Q: The target is the selenium-dependent hydroxylase accessory protein YqeC, from Gammaproteobacteria.

Target sequence: MKSIVDPSALVIDLGAQKRPTVISVVGAGGKTSLLFWLAELLQASGRRVLITTTTHMFMPTSHWPVVFCRDPAMLPHASLTSPISFCFHSWKANQGKVQGFTPEAIDALVQRPECDVILIEADGSRGMPLKAPDEHEPCIPKSSCCVIAVMGGHTLGAKVSTENVHRWSQFADITGLTPDATLQLSDLVALVRHPQGAFKNVPQGCRRVWFINRFFSM

Starting minibinder: MTLEELVKRLFGDDDDFDDLEFISISPSDPRYGDFLEFYERYRREGPSRFRKNRYYVEDGKLKRIR

Modelled complex:
Amino acid sequence: MKSIVDPSALVIDLGAQKRPTVISVVGAGGKTSLLFWLAELLQASGRRVLITTTTHMFMPTSHWPVVFCRDPAMLPHASLTSPISFCFHSWKANQGKVQGFTPEAIDALVQRPECDVILIEADGSRGMPLKAPDEHEPCIPKSSCCVIAVMGGHTLGAKVSTENVHRWSQFADITGLTPDATLQLSDLVALVRHPQGAFKNVPQGCRRVWFINRFFSM
Amino acid sequence: MTLEELVKRLFGDDDDFDDLEFISISPSDPRYGDFLEFYERYRREGPSRFRKNRYYVEDGKLKRIR
């Protein structure tokens, strides 16, 4: 286990790896904000960034362009000229959500010469600070070279239940916790270690980054 | 003991996790201010001001959503 002291150095190193660099973000407790922060760091280092999902996510509320395209192989060059942009399959306006691509369809985005980095939200959390994956989660593209698993750090020492853990049954099966148990760091380590836990479905040879988000008022 | 030191102890010498990279940003961390400032800006931005930044592709052409 390697402790990372400087997140900016990590992001620069990731961006220098494979072209395009494909980074999938899983877990709970701030995945979307992490994606946006990573995108800004990468753009500041001269990278062109595409953000997408393999699941559903809320419509982004940033100034960056959002492009809907059912066939990413047919994206025109004009749709990819911004330093940071989003691309999704379709808009579910009645739910305020966007539908992402299958992991296989992401391969068409990987072929685009306009993208240096592709950032992917690869599962949903219903806005909760913790989760375990369901049977079909996460949906990580095989072209991913890095997976970042996010956990809400304010849950350490707090009681956990169905109210703050998404997929409680799967979480409880991994941790052995009952509802309203006090979460210990060893419970999060168990979630990381478990084959059906934080790094479920990570491709062979892919970097694994465990990110604990310790915000006070978030 | 720091959270990072505790995590290292809990994993020990587990070969399956030798290459696991760990990061945590806390309120006492100098990096926290930058992340918090970004997150607050991101959260405050409203969708109505940026509706003009939404597009779809039809017949190979980029078209704006109104």

A: All structures and binding effects here are predicted by computation, not measured.

Q: With mutations always numbered on the binder, what does F11→L + F38→V do?

A: Predicted binding is improved, making this the current lead. In the first helix, L11 gives up the target's V192 and W210, gains M1, and keeps V189 and R193. In the second helix, V38 meets the same target residues as before: F36, W37 and E40. The binder's F35 also gains the target's S33 and L34. Smaller side chains may let the helices settle closer, but neither mutation can be credited alone.

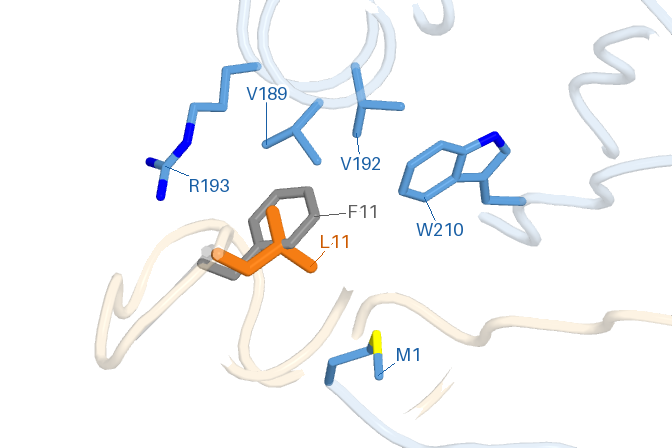
F11→L by the target's M1, V189 and R193, with the old side chain gray, the new one orange and target residues blue. In every panel, a dashed line is a polar contact in that particular model; the discussion ignores those that don't recur across predictions.

Q: What about L11→Q + F22→M on that lead?

A: Predicted binding is weaker. Q11 only grazes the target's M1 and R193, losing V189 and the hydrogen bond to R193. M22, in the first strand, retains the phenylalanine's partners. A polar amide may suit the greasy patch at 11 poorly, though M22 could contribute.

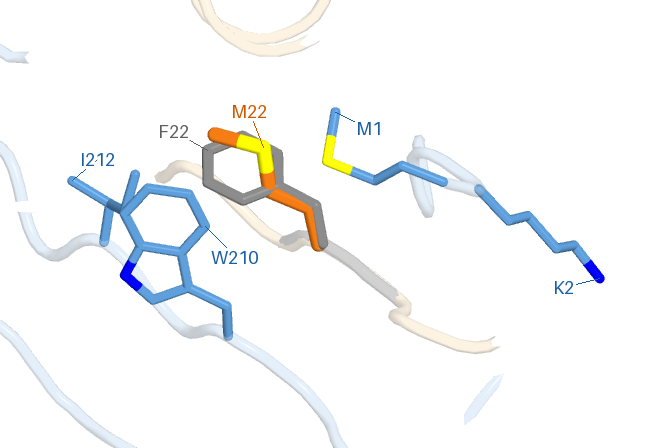
F22→M near the target's M1, W210 and I212.

Q: And V7→I + D16→E?

A: These leave predicted binding essentially unchanged, so the current lead stays. I7, in the first helix, still rests against the target's M1, L185 and W210. Loop residue 16 bonds to the target's R208 through its backbone, which either side chain allows.

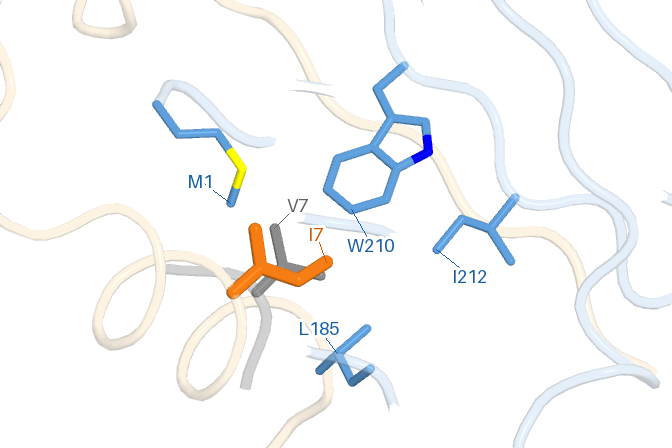
V7→I beside the target's M1, L185 and W210.

Q: The next step is E4→P + E21→N.

A: Predicted binding is about the same, and neither is kept. P4, early in the first helix, still touches the target's S3. In the first strand, N21 replaces a salt bridge to the target's R207 with a hydrogen bond and preserves the backbone pairing. The charge at 21 therefore seems dispensable.

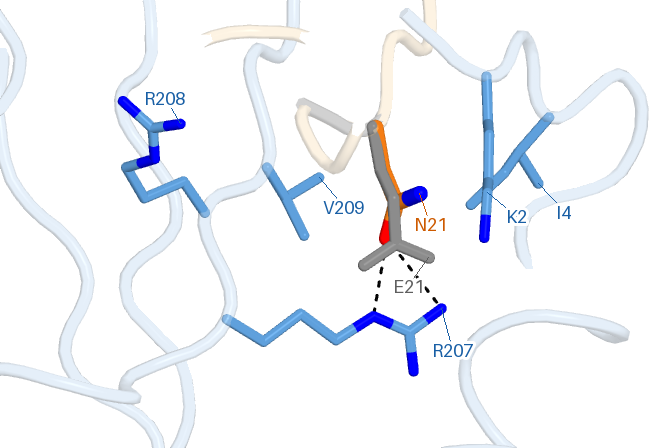
E21→N near the target's I4, R207 and V209.

Q: What happens with E21→Y?

A: Predicted binding is stronger, and this becomes the current lead, alongside L11 and V38. Y21 keeps the target's K2, I4 and V209 and the backbone bonds to R208 and W210. It also reaches the target's L10, and both leans on R207 and hydrogen-bonds to it. The ring probably buries more nonpolar surface while retaining a polar link. Meanwhile, the binder's L11 loses contact with the target's V189.

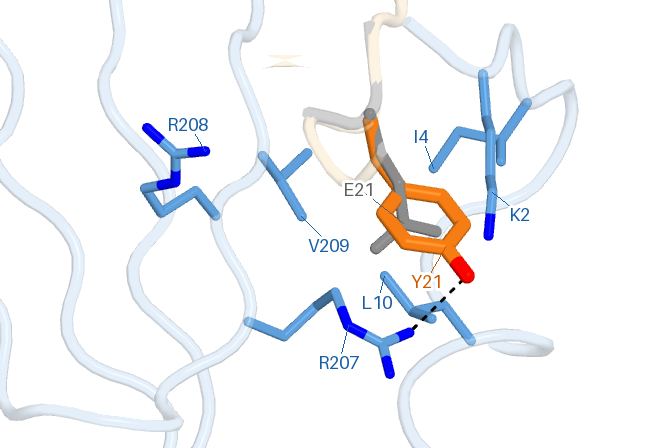
E21→Y among the target's I4, L10, R207 and V209.

Q: How does I25→M + V57→N fare?

A: It reduces predicted binding. M25, in the first strand, keeps the target's W37 and F211. N57, in the second, keeps F68, C69 and P76 and adds a hydrogen bond to the target's M74 backbone. Nearby, the binder's Y55 loses the target's P65, and its L62 loses V67. Both mutations remove branched, strand-favoring residues, which might outweigh the new bond.

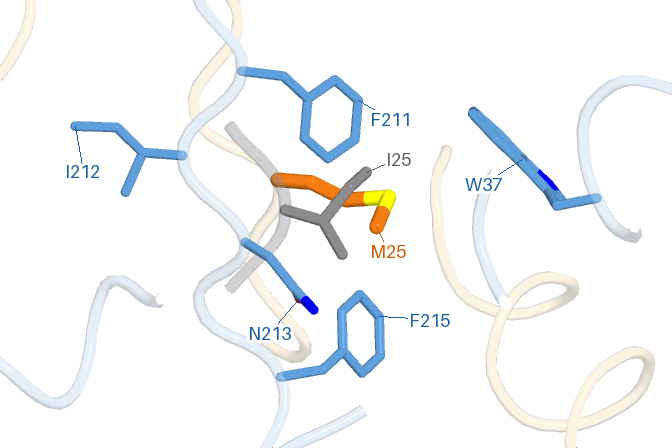
I25→M beside the target's W37 and F211.

Q: And I25→E?

A: Predicted binding is much weaker. E25 forms a salt bridge with the target's R214 but abandons W37 and F211, and its backbone pairing shifts to F215. The charge pair apparently cannot replace hydrophobic contact and the original strand alignment.

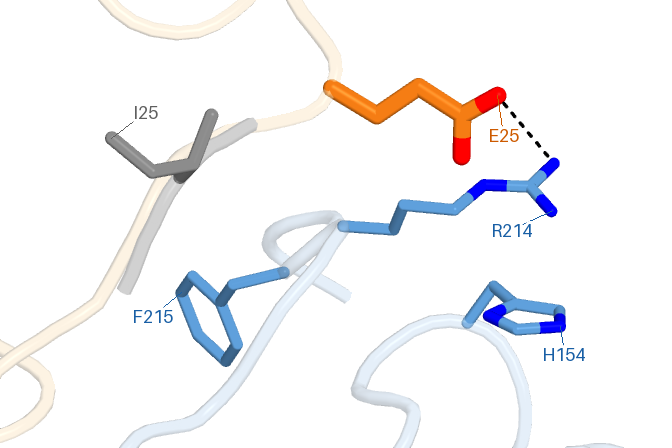
I25→E near the target's R214 and F215, with the old binder overlaid on the new pose.

Q: What does F35→T do?

A: Predicted binding drops sharply. From the second helix, F35 spans the target's S33, L34, W37, N213 and F215. T35 has no lasting contact, and the binder docks differently. Threonine is probably too small and polar to fill that space.

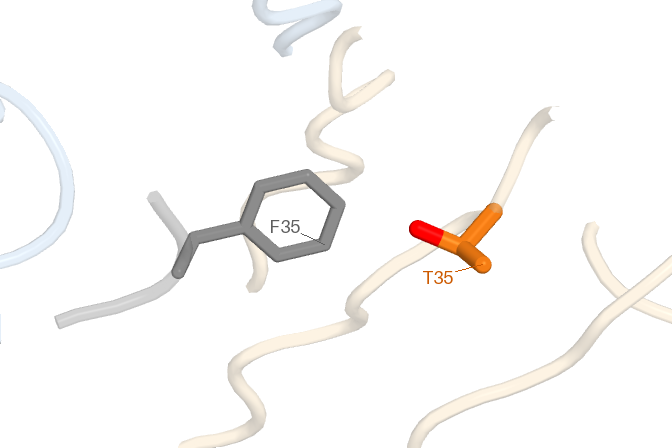
F35→T, with the old binder overlaid on the new pose and no target residue close enough to draw.

Q: Next, F17→V + L20→V?

A: Predicted binding is greatly reduced. Both sit in the loop before the first strand. V17 loses the target's V192 and the backbone bond to M1, only brushing M1, R193 and R208. V20 keeps the target's F199 and R208 but loses W210 and the backbone bond to K2. Valines may be too short here, though their effects cannot be separated.

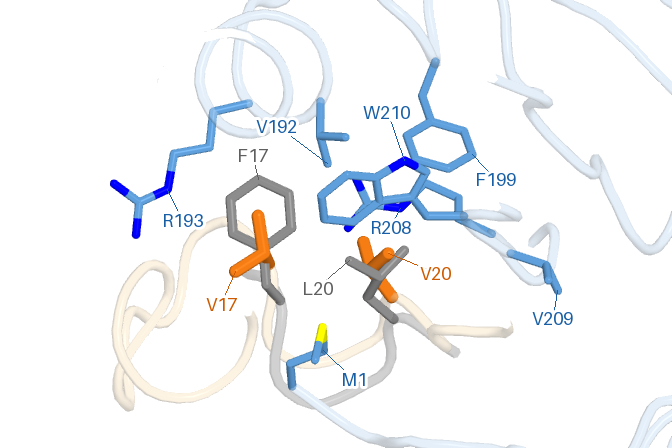
F17→V + L20→V near the target's M1, V192, F199 and W210.

Q: What about L36→V?

A: The binder shifts to another pose, with far weaker predicted binding. L36, in the second helix, touches the target's F215, whereas V36 holds no stable contact. Valine's shorter reach and lower helix preference could both matter.

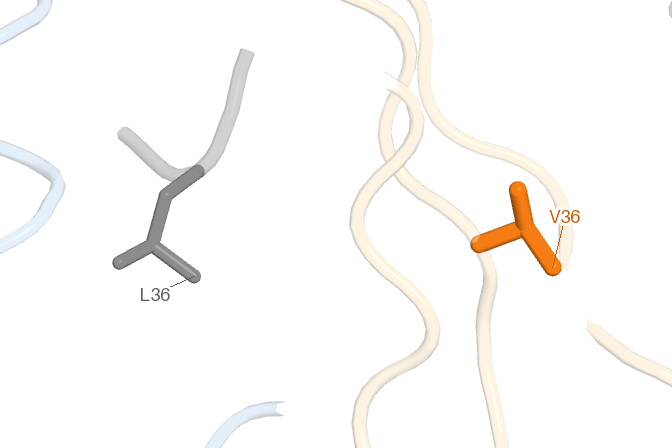
L36→V, with the old binder superimposed on the new pose and no target residue within drawing range.

Q: And D19→Y + Y21→M?

A: Predicted binding is strongly reduced. In the loop, Y19 trades a salt bridge with the target's R208 for contact with K2 and V209. M21 loses its hydrogen bonds to the target's R207 and R208 and moves toward P7 and F211. Together, this suggests that nonpolar contact poorly replaces the links to these arginines.

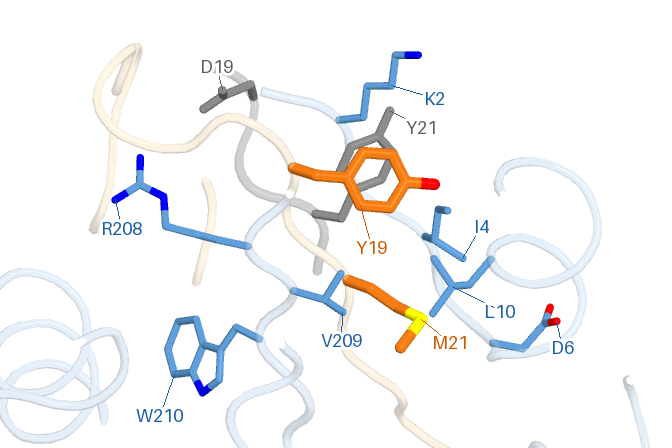
D19→Y + Y21→M near the target's K2, L10, R208 and V209.

Q: What comes of F35→Q?

A: Predicted binding is far weaker. No reliable pose emerges, so the new contacts are unknown. As with threonine, losing the ring beside the target's W37 and F215 is the likely cause.

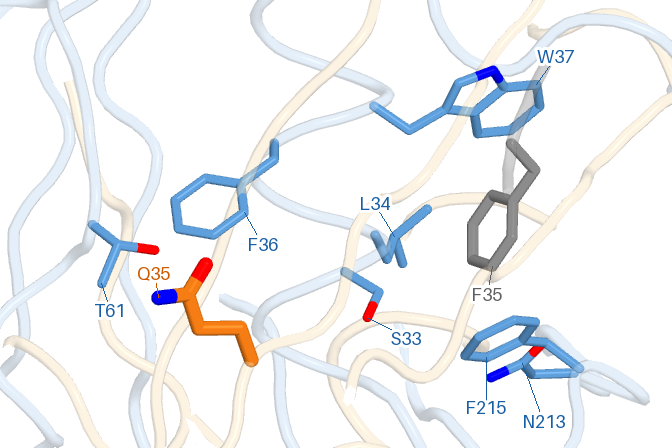
F35→Q overlaid on the earlier pose, near the target's L34, W37 and F215.

Q: How about L11→K + I25→M?

A: The pair greatly weakens predicted binding. K11 still touches the target's M1, but the binder's residues 10 and 11 both lose their backbone bonds to R193. M25 again keeps the target's W37 and F211. Lysine may be repelled by R193, but methionine appears in both weakened pairs and may share the cost.

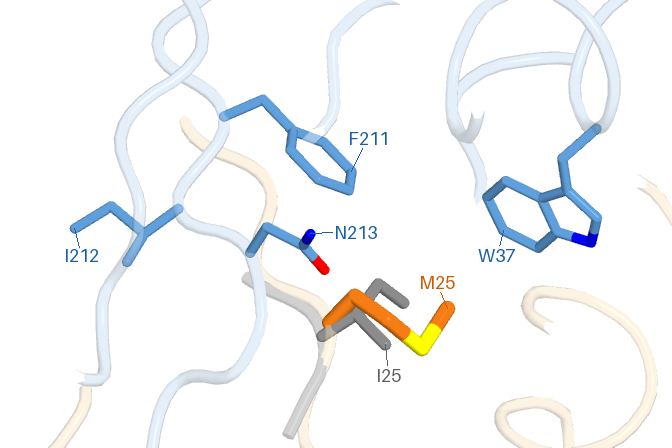
I25→M against the target's W37, F211 and I212.

Q: What does E45→D give?

A: Much weaker predicted binding, in a different pose. E45, in the loop after the second helix, only skims the target's T61, and D45 makes no persistent contact. So slight a contact does not explain the loss.

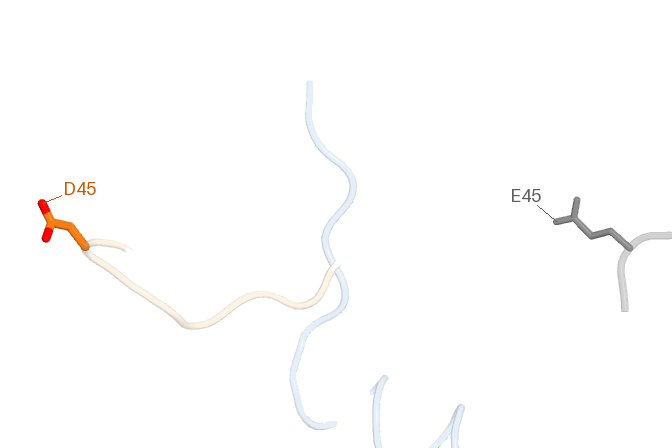
E45→D, with the old binder placed on the new pose and no target residue near enough to show.

Q: And E45→P?

A: Predicted binding again falls steeply, with an altered pose and no lasting contact from P45. Both replacements might disturb the loop's shape, but the contacts cannot confirm that.

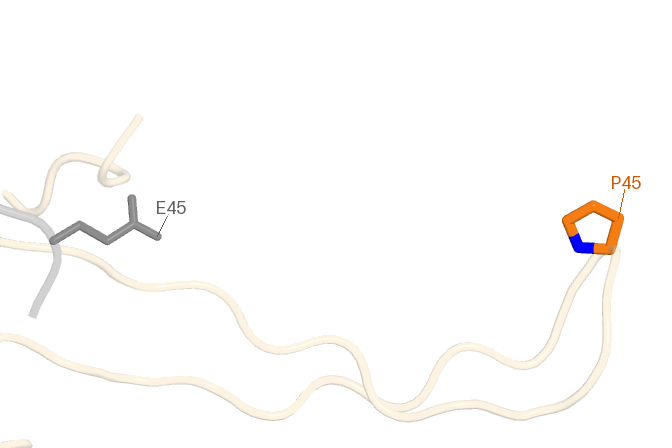
E45→P, with the old binder overlaid on the new pose and no target residue close enough to draw.

Q: What about Y39→K?

A: Predicted binding is greatly reduced. Y39, in the second helix, lies against the target's S33, while the lysine variant has no dependable pose. The ring may help seat this helix in a way a flexible, charged chain cannot.

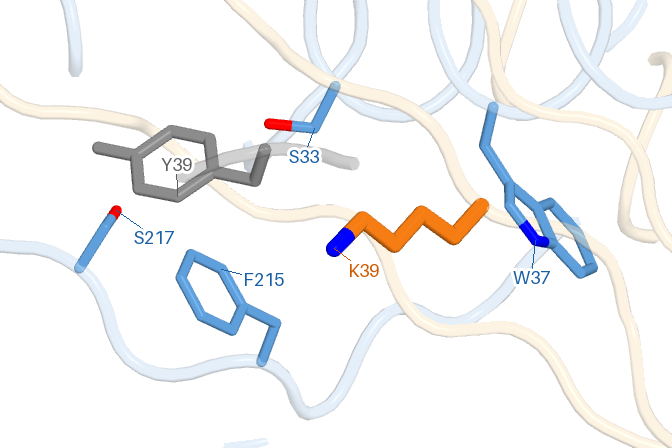
Y39→K overlaid on the earlier pose, near the target's S33, W37 and F215.

Q: And D14→E + V38→L?

A: Predicted binding is much weaker, and the pose is too uncertain to read. In the current lead, loop residue D14 forms a salt bridge with the target's R193, and V38 meets F36, W37 and E40. Simple crowding at 38 is doubtful, since the starting design accommodates phenylalanine there. The cause remains unresolved.

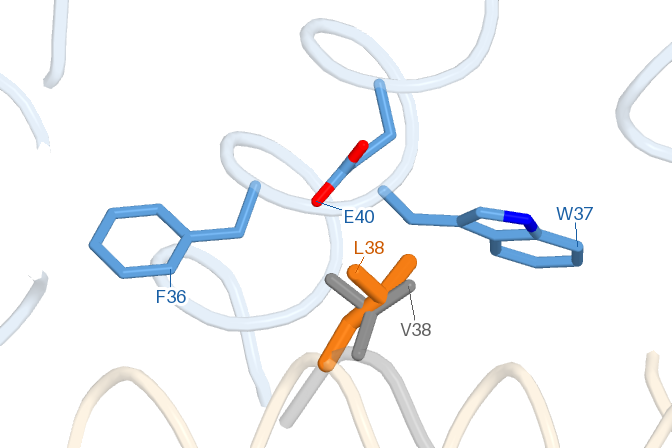
V38→L beside the target's F36, W37 and E40.

Q: Which design is best overall?

A: The one carrying F11→L + E21→Y + F38→V, with a confidently modelled interface and stronger predicted binding than the start.

Final sequence: MTLEELVKRLLGDDDDFDDLYFISISPSDPRYGDFLEVYERYRREGPSRFRKNRYYVEDGKLKRIR

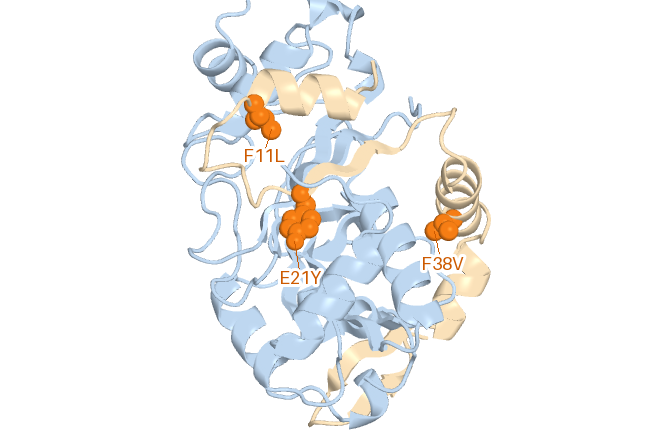
The final complex, with the target pale blue, the binder pale orange and the mutated side chains as orange spheres.

Q: What does this target want from a binder?

A: The predictions favor a strand at binder positions 21–25 that pairs with the target's backbone from R208 to R214. They favor tyrosine at 21, combining a ring with a hydrogen bond, and hydrophobic isoleucine at 25, against the target's W37 and F211. The second helix does best with aromatic F35 and Y39 and nonpolar L36, facing the target's S33, W37 and F215.

Evidence from paired mutations is less certain. It supports the binder's L11 with V38, large hydrophobics at 17 and 20, and aspartates at 14 and 19 for the target's R193 and R208. In all these designs with a comparable pose, a second binder strand around Y55 and V57 also pairs with the target's F68.

The predictions argue against polar replacements at binder positions 11, 25, 35 and 39, shortening 17, 20 or 36, and replacing E45 with aspartate or proline. A new salt bridge or hydrogen bond seems a poor trade when hydrophobic contact is lost.